# Designing a minibinder for a bacterial DUF3800 protein

The target is a bacterial DUF3800 domain-containing protein.

Target sequence: MTQTYNIYGDESCHIENDHNKVMVLGVVWCPDKITKKIGRDIREIKRKHGLKADFEIKWTKVSKSKVDFYLEIVEYFFNNNALRFRGLVVPDKSKLDHERFGSEHNEFYYKMYFYVLRNIIQNDNRYRVYLDIKDTLGREKLDVLKGCLQNANYDYNRNAIERIQHIRSHEVEQLQLADLFIGALGYVHRGLTSNEGKVEIIEKIKERSAKSLTRSTFPSETKFNVFVWEAN

Starting binder: MTLEEVYKIAVNIVNSYKFASSFLDKEERKEEFDNSKAQAKYAMKDLSEEEKQELKDRLEEEFKDSEIAQELIKKAF

Predicted structure:
């Protein structure tokens, strides 16, 4: 039986930002049929903690005073077997060889998304990919990325990926989950420890994933997958 | 599939390989090359030998300025 998934992608730091050498891309995906239910469930958790339904979960706004809310969001993710996450970490983006990678920042994002998405796409399923990134990916480059994924996965009918497109909606709760996890990975890889709320969230993720978050997970890990990318 | 439909797919296969080869390491490029050959074979499966030769000629002209593309076209089409 063919299953359709929605994949929601976000990033924590643009390649041109010199203040933070760590860059993280991440995706959250789930079956399309439960996408709205997940949204409602997350908004109910917001309400339970006295937050408005349109409260935006963002890593940069995590505070100790709201830590119980964020911990319940993390628990919701891990308790919902249909939700999955894959993050790609570039530990030091200043070491990227731009001439080898095509010399443009936008082409590097396509390459990162190729590595993120390649291990998720399976030919007997269907996927709708929504990317919330600040730099504009040209339509032509999205078509090339789709082709790369089709080739790499032996998608002979060229139909496993129904679409790859930009999305700019901060109201999509799956993107808010991605932001939280991307931020947590970035914090770990930057070696930061000063924000108590952020540290508590990270410790919960480590506990529930049974991972350190500092190294790549096995390729077969489908719940909370981390890929640390060494740019050669 | 018509020759024209296959041509559009083939152009995408070759462009995707060129793009991937710009950032994959040697082992990954070899795997991507083999995957691209398999995709090309499948795309051409219903073409006549005359149509396959016309496809190959059109691809060689389209990508005449790319040695990377020419290597794939020679081996896969």
């Amino acid at each position: 039986m063919t299953q359709t998934y929605n994949i929601y992608g976000d990033e924590s730091c643009h390649i041109e930002n010199d203040h933070n050498k760590v860059m993280v891309l991440g995706v959250v995906w789930c079956p399309d049929k439960i996408t709205k239910k997940i949204g409602r469930d997350i908004r109910e958790i917001k309400r339970k903690h006295g937050l408005k339904a349109d409260f935006e979960i963002k890593w940069t706004k995590v505070s100790k005073s709201k830590v119980d809310f964020y911990l319940e969001i993390v628990e919701y993710f891990f308790n919902n077997n249909a939700l999955r996450f894959r993050g790609l970490v570039v530990p030091d983006k200043s070491k990227l060889d731009h001439e080898r990678f095509g010399s443009e920042h936008n082409e590097f994002y396509y390459k990162m998304y190729f590595y993120v998405l390649r291990n998720i796409i399976q030919n007997d399923n269907r996927y709708r990919v929504y990317l919330d990134i600040k730099d504009t990916l040209g339509r032509e480059k999205l078509d090339v990325l789709k082709g790369c994924l089709q080739n790499a996965n032996y998608d002979y009918n060229r139909n496993a990926i129904e679409r790859i497109q930009h999305i700019r909606s901060h109201e999509v709760e799956q993107l808010q989950l991605a932001d939280l996890f991307i931020g947590a990975l970035g914090y770990v890889h930057r070696g930061l420890t000063s924000n108590e709320g952020k540290v508590e969230i990270i410790e919960k993720i480590k506990e529930r994933s049974a991972k350190s978050l500092t190294r790549s997970t096995f390729p077969s890990e489908t719940k909370f997958n981390v890929f640390v990318w060494e740019a050669n | 599939m018509t020759l024209e439909e296959v041509y559009k797919i083939a152009v995408n296969i070759v462009n995707s390989y060129k793009f991937a080869s710009s950032f994959l390491d040697k082992e990954e490029r070899k795997e991507e090359f083999d995957n691209s050959k398999a995709q090309a074979k499948y795309a051409m499966k219903d073409l006549s030998e005359e149509e396959k030769q016309e496809l190959k000629d059109r691809l060689e002209e389209e990508f005449k300025d790319s040695e990377i593309a020419q290597e794939l076209i020679k081996k896969a089409f």

All structures and effects on binding described here are computed predictions, not laboratory measurements.

## Helix 1 and the adjoining loop

Q: What does S16→G do in the binder's first helix?

A: It brings a large predicted gain and becomes the baseline. Serine hydrogen-bonds to the target backbone at V144 and C148, whereas glycine only grazes that surface. Losing the side chain may let the helix settle better: binder I13 gains a backbone hydrogen bond to target N151, and binder F19 and L24 reach target L145 and F114, respectively.

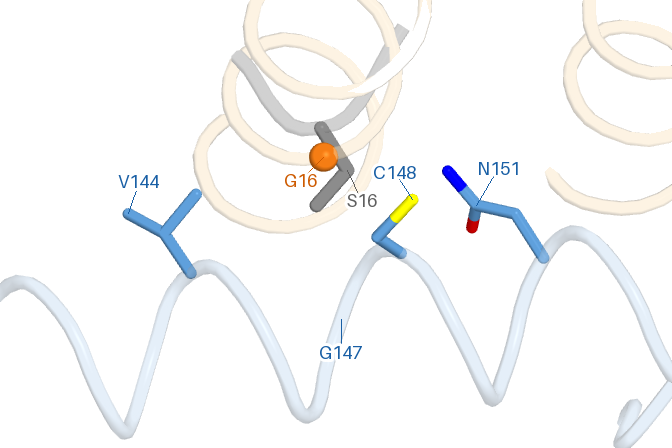
S16→G beside target V144, G147, C148 and N151, with the old residue gray, the new one orange and the target's residues blue. Only one of the repeated predictions is pictured each time, with dashes for its possible hydrogen bonds; the text follows the consensus of the predictions, so the two can differ.

Q: How does F23→Y/Q39→N, with a swap in each of the first two helices, fare?

A: The calculation strongly disfavors it. Binder F23 sits against target F101, K111, F114 and Y115, while the more polar tyrosine meets only E107 and K111. Binder N39 trades glutamine's hydrogen bonds to the target's Q150 and D155 backbone for bonding to the N151 backbone. This mutant alone cannot separate the effects.

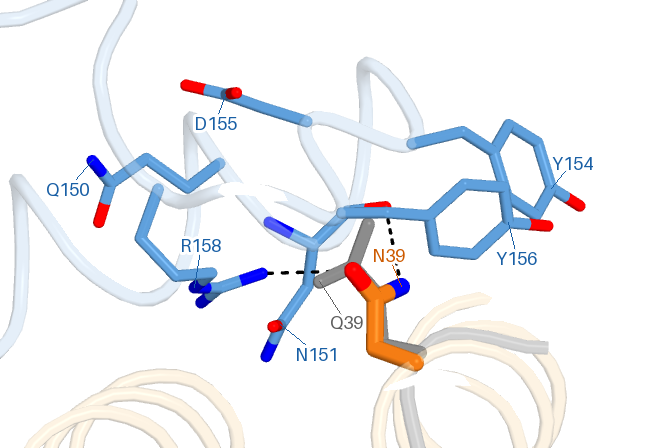
Q39→N with target Q150, N151, D155, Y156 and R158.

Q: What about L24→E/A38→T, in the loop and helix 2?

A: This mutant is predicted to bind much more weakly, and it cannot be placed reliably. In the baseline, L24 rests on target F114 and Y115, and A38 on target Y154 and Y156. A charge or a branched polar group may fit poorly against these rings.

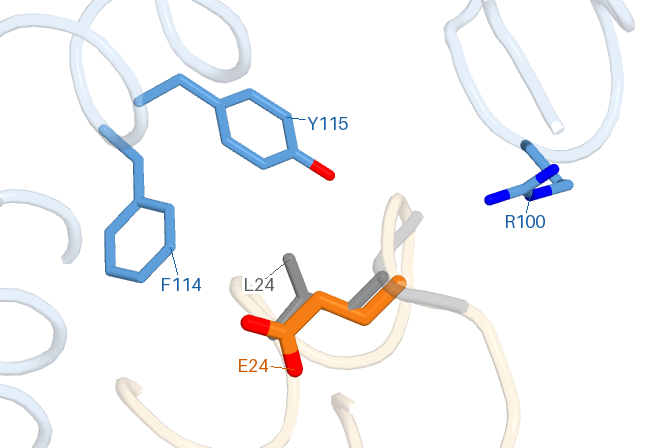
L24→E, overlaid on the baseline pose, near target R100, F114 and Y115.

## Helix 2

Q: What happens with the hydrophobic pair E32→L/Q39→M?

A: A large loss is predicted. Leucine adds target N151 to the existing A152 contact. Methionine lies along target Y154, D155 and Y156 but cannot reproduce glutamine's hydrogen bonds to Q150, D155 and R158, a possible cost that the new packing does not repay.

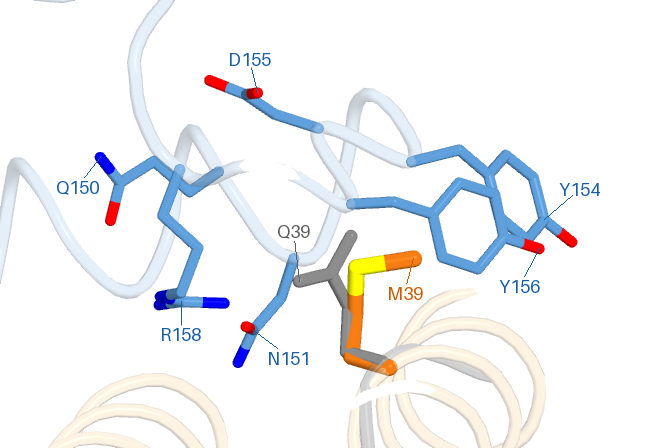
Q39→M among target Q150, Y154, D155, Y156 and R158.

Q: How does E32→Q/Y42→M compare with the baseline?

A: It is expected to reduce affinity. Binder Q32 gains a hydrogen bond to the target's C148 backbone. Methionine keeps tyrosine's contact with target Y156 but drops its hydrogen bond to N157, and binder F19 loses touch with target L145. Together, the losses may outweigh the new bond.

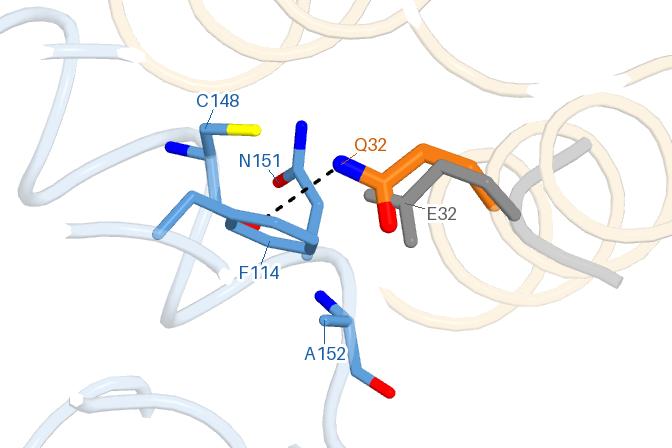
E32→Q near target F114, C148, N151 and A152.

Q: What comes of E28→P/S36→W?

A: The pair is predicted to destabilize the complex greatly, leaving no dependable arrangement to inspect. Baseline E28 hydrogen-bonds to target Y115, and S36 to target N151. Proline may disturb the helix, and tryptophan may be too bulky for serine's place.

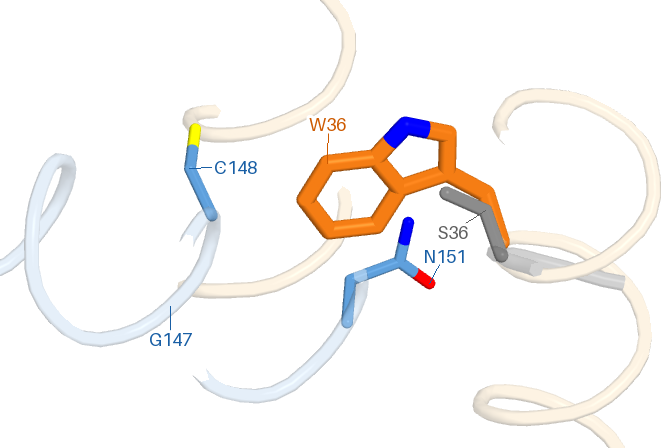
S36→W beside target G147, C148 and N151.

Q: What does Y42→K do by itself?

A: It gives a large predicted loss. Tyrosine lies against target Y156 and hydrogen-bonds to N157. The mutant's placement is uncertain, but a flexible, charged chain is probably a poor substitute for that ring.

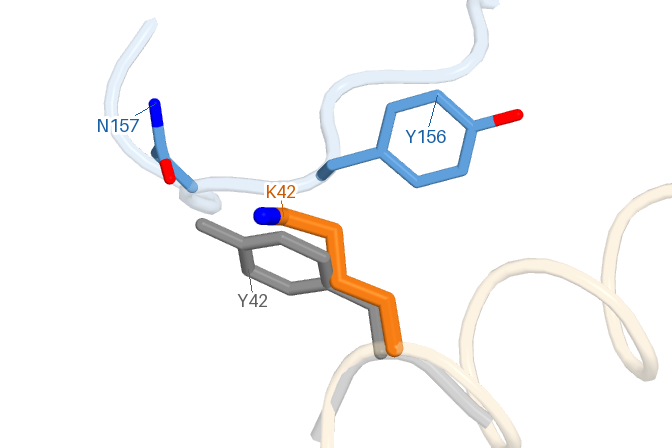
Y42→K with target Y156 and N157.

## The target's helical face and the loop around Y156

Q: Back in helix 1, what is the effect of F19→H?

A: Much weaker binding is predicted, with no trustworthy pose. Phenylalanine nestles among target Y110, K111, V144, L145 and C148. This largely hydrophobic pocket probably offers little to histidine's polar nitrogens.

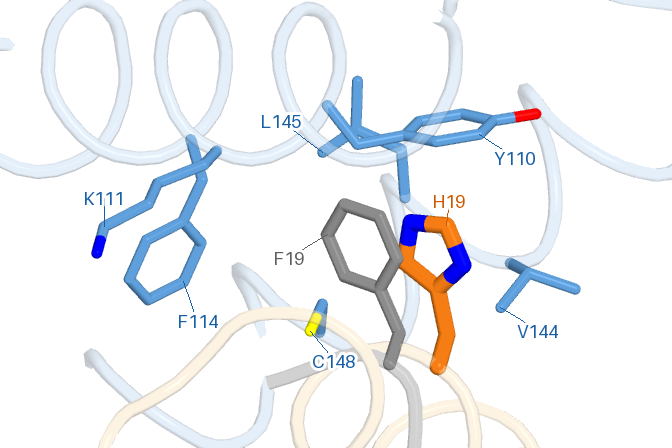
F19→H amid target Y110, K111, V144, L145 and C148.

Q: How does S36→V/A38→G turn out in helix 2?

A: It is disfavored by the calculation. Valine still touches target N151 but cannot make serine's hydrogen bond. Glycine gives up alanine's packing against target Y154, only brushes Y156, and may also loosen the helix. Either swap could be responsible.

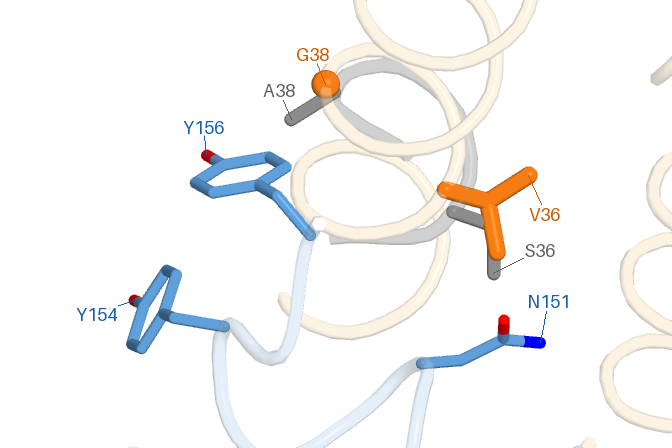
S36→V/A38→G beside target N151, Y154 and Y156.

Q: And the all-polar exchange S36→N/Q39→S?

A: It is expected to reduce affinity sharply. Both new side chains hydrogen-bond to target N151, but glutamine's bonds to target Q150, D155 and R158 disappear, perhaps because serine is too short. Binder F19 and L24 also lose some packing, so the change extends beyond helix 2.

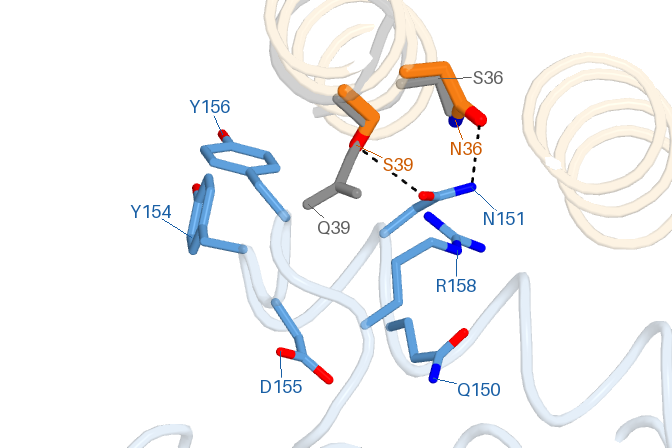
S36→N/Q39→S with target Q150, N151, D155, Y156 and R158.

Q: What if the only swap is S36→D?

A: The calculation strongly disfavors it and settles on no clear binding mode. Serine's small, neutral hydroxyl hydrogen-bonds to target N151. Aspartate may be costly there because its charge would have to shed water.

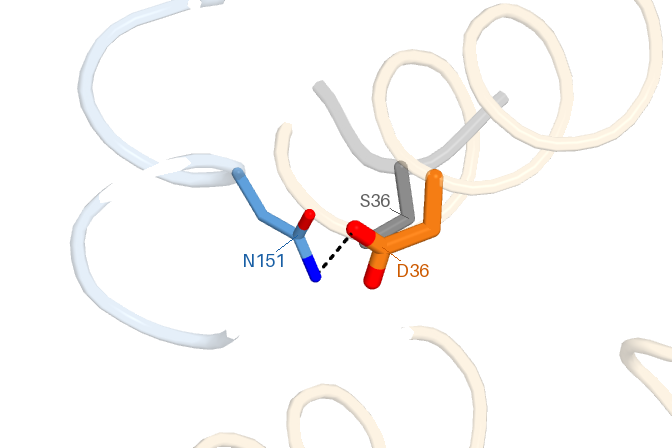
S36→D next to target N151.

Q: What follows from changing two aromatics with F19→V/Y42→H?

A: The result is a large predicted loss. Valine keeps target Y110, V144 and C148 but misses K111 and L145. Histidine stays on target Y156 without bonding to N157. Binder F23 also loses target R100, F101 and Y115, suggesting a shift in how helix 1 sits.

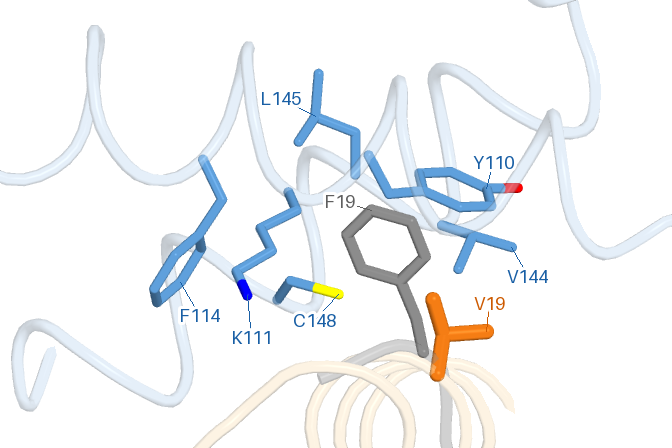
F19→V among target Y110, K111, V144, L145 and C148.

Q: Where does F23→Q/Y42→M stand?

A: It is predicted to bind far more weakly, and its contacts cannot be assigned with confidence. The swaps remove the binder rings facing the target's F101, F114 and Y115 cluster and its Y156. Lost aromatic packing at either site is a plausible cause.

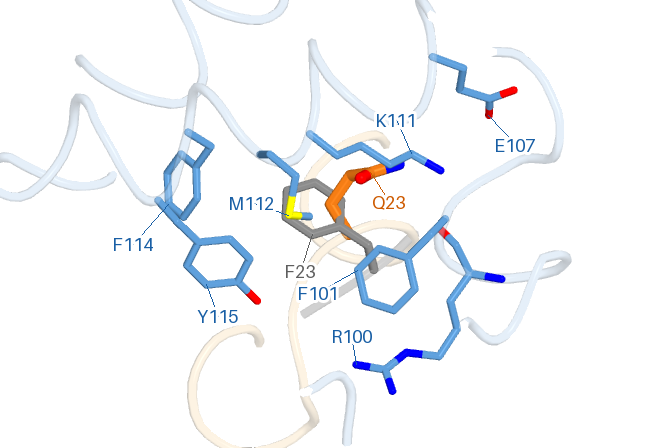
F23→Q, overlaid on the baseline pose, with target R100, F101, K111, F114 and Y115.

Q: How does the binder's loop respond to L24→Y?

A: The swap is predicted to destabilize the complex severely. Leucine fits against target F114 and Y115, where a longer, rigid, hydroxyl-tipped ring may not. Without a reliable pose, that remains an inference.

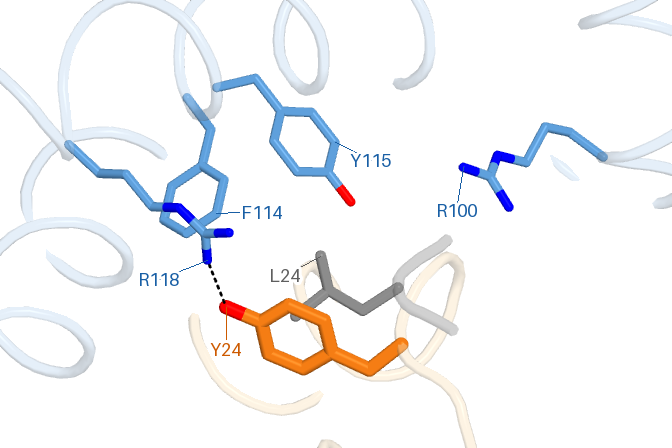
L24→Y near target R100, F114, Y115 and R118.

Q: What about Y42→S in helix 2?

A: A large loss is predicted, and the binder's position becomes uncertain. Serine retains a hydroxyl but probably lacks the surface to cover target Y156 and the reach to bond with N157.

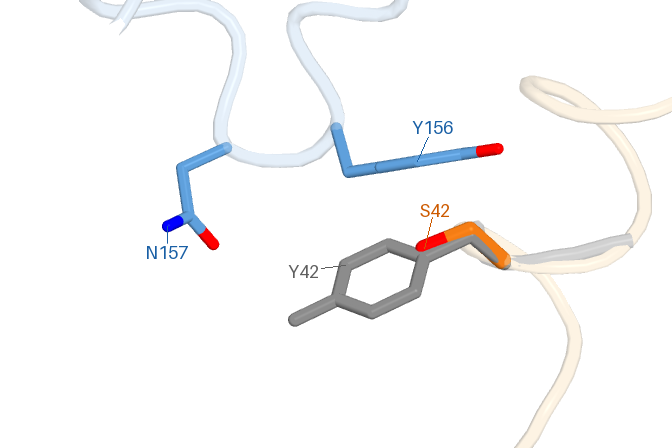
Y42→S, overlaid on the baseline pose, beside target Y156 and N157.

## Around target Y115 and Y154

Q: What does E28→L do early in helix 2?

A: It is expected to reduce affinity. Glutamate both leans on target Y115 and hydrogen-bonds to it, while leucine hardly reaches Y115 or R118. This spot appears to suit a polar partner.

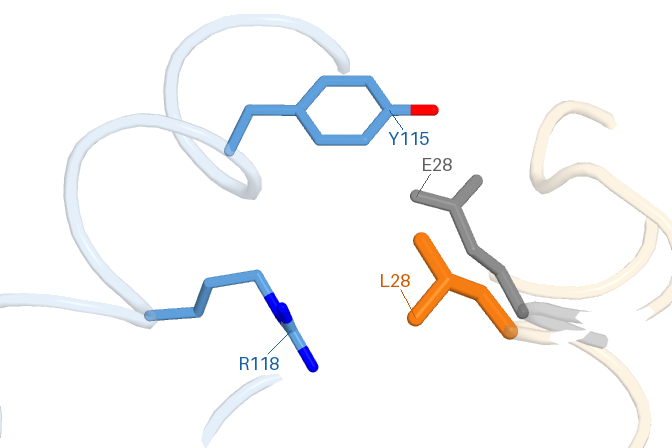
E28→L with target Y115 and R118.

Q: How does a larger ring, F23→W, fare in helix 1?

A: It is heavily disfavored by the calculation, which finds no convincing fit. Tryptophan may be too large for phenylalanine's niche among target F101, K111, F114 and Y115.

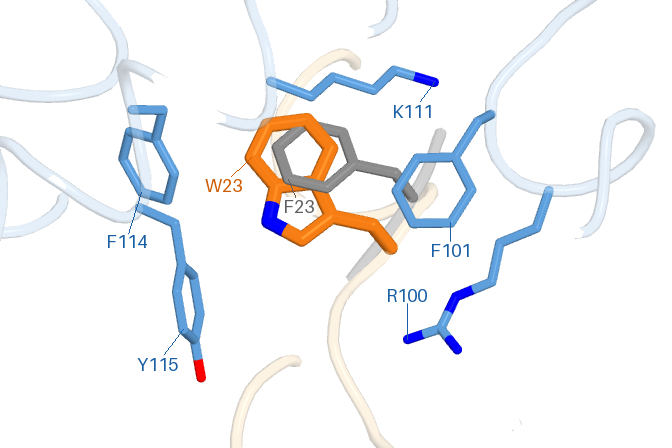
F23→W amid target R100, F101, K111, F114 and Y115.

Q: What happens when N35→A/Q39→N shortens two side chains in helix 2?

A: This mutant is predicted to bind much more tightly and becomes the baseline. Alanine stays against target Y154 but gives up asparagine's hydrogen bonds to that residue and the A152 backbone. Binder N39 keeps target Y156 and R158, and bonds to the backbone of N151 instead of Q150 and D155.

The contacts alone do not explain the gain, though alanine's preference for helices may help. N39 makes the same contacts in F23→Y/Q39→N, which casts suspicion on the tyrosine there, but none of these swaps is tested alone.

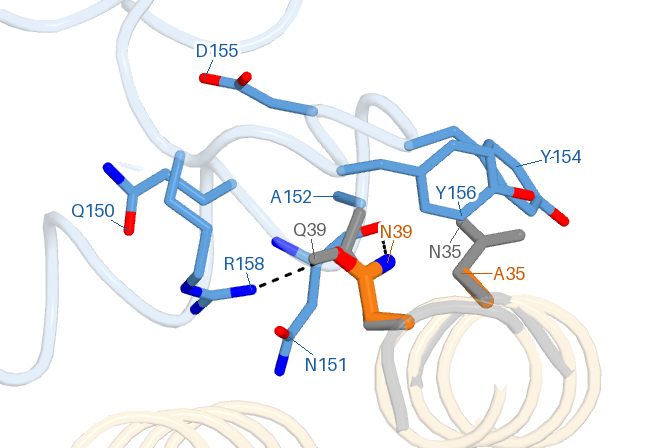
N35→A/Q39→N with target N151, A152, Y154, Y156 and R158.

## The whole interface

The best design carries S16→G/N35→A/Q39→N, a large predicted gain over the start, and its interface is modelled with confidence.

Final binder: MTLEEVYKIAVNIVNGYKFASSFLDKEERKEEFDASKANAKYAMKDLSEEEKQELKDRLEEEFKDSEIAQELIKKAF

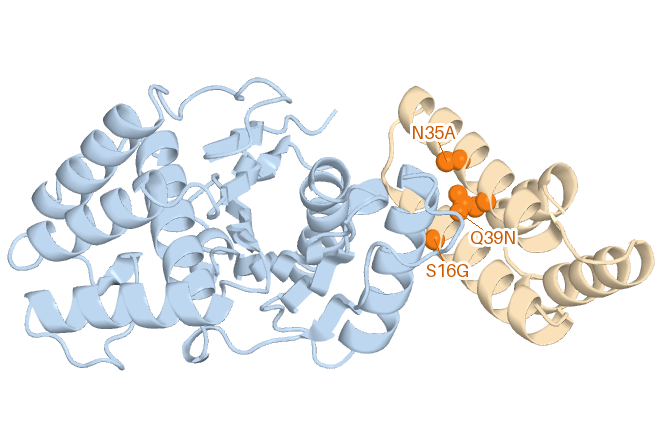
The final complex, with the target pale blue, the binder pale orange and the side chains that differ from the start as orange spheres.

On the target's helical face, the predictions favor glycine at binder position 16, phenylalanines at 19 and 23, and leucine at 24: room for close approach beside well-fitted hydrophobic groups. Glutamate at 28 supplies a polar partner for target Y115.

Toward target N151 and the following loop, they favor a small hydroxyl at binder position 36 and tyrosine at 42. Alanine at 35 and asparagine at 39 are supported as a pair. Alanine also stays at 38, though its alternatives appear only in double mutants.

The calculations argue against a polar ring at binder position 19, larger side chains at 23 or 24, leucine at 28, a negative charge at 36, and removing the ring at 42. They also caution against keeping hydrogen bonds for their own sake, since both predicted gains give some up in moving to smaller residues.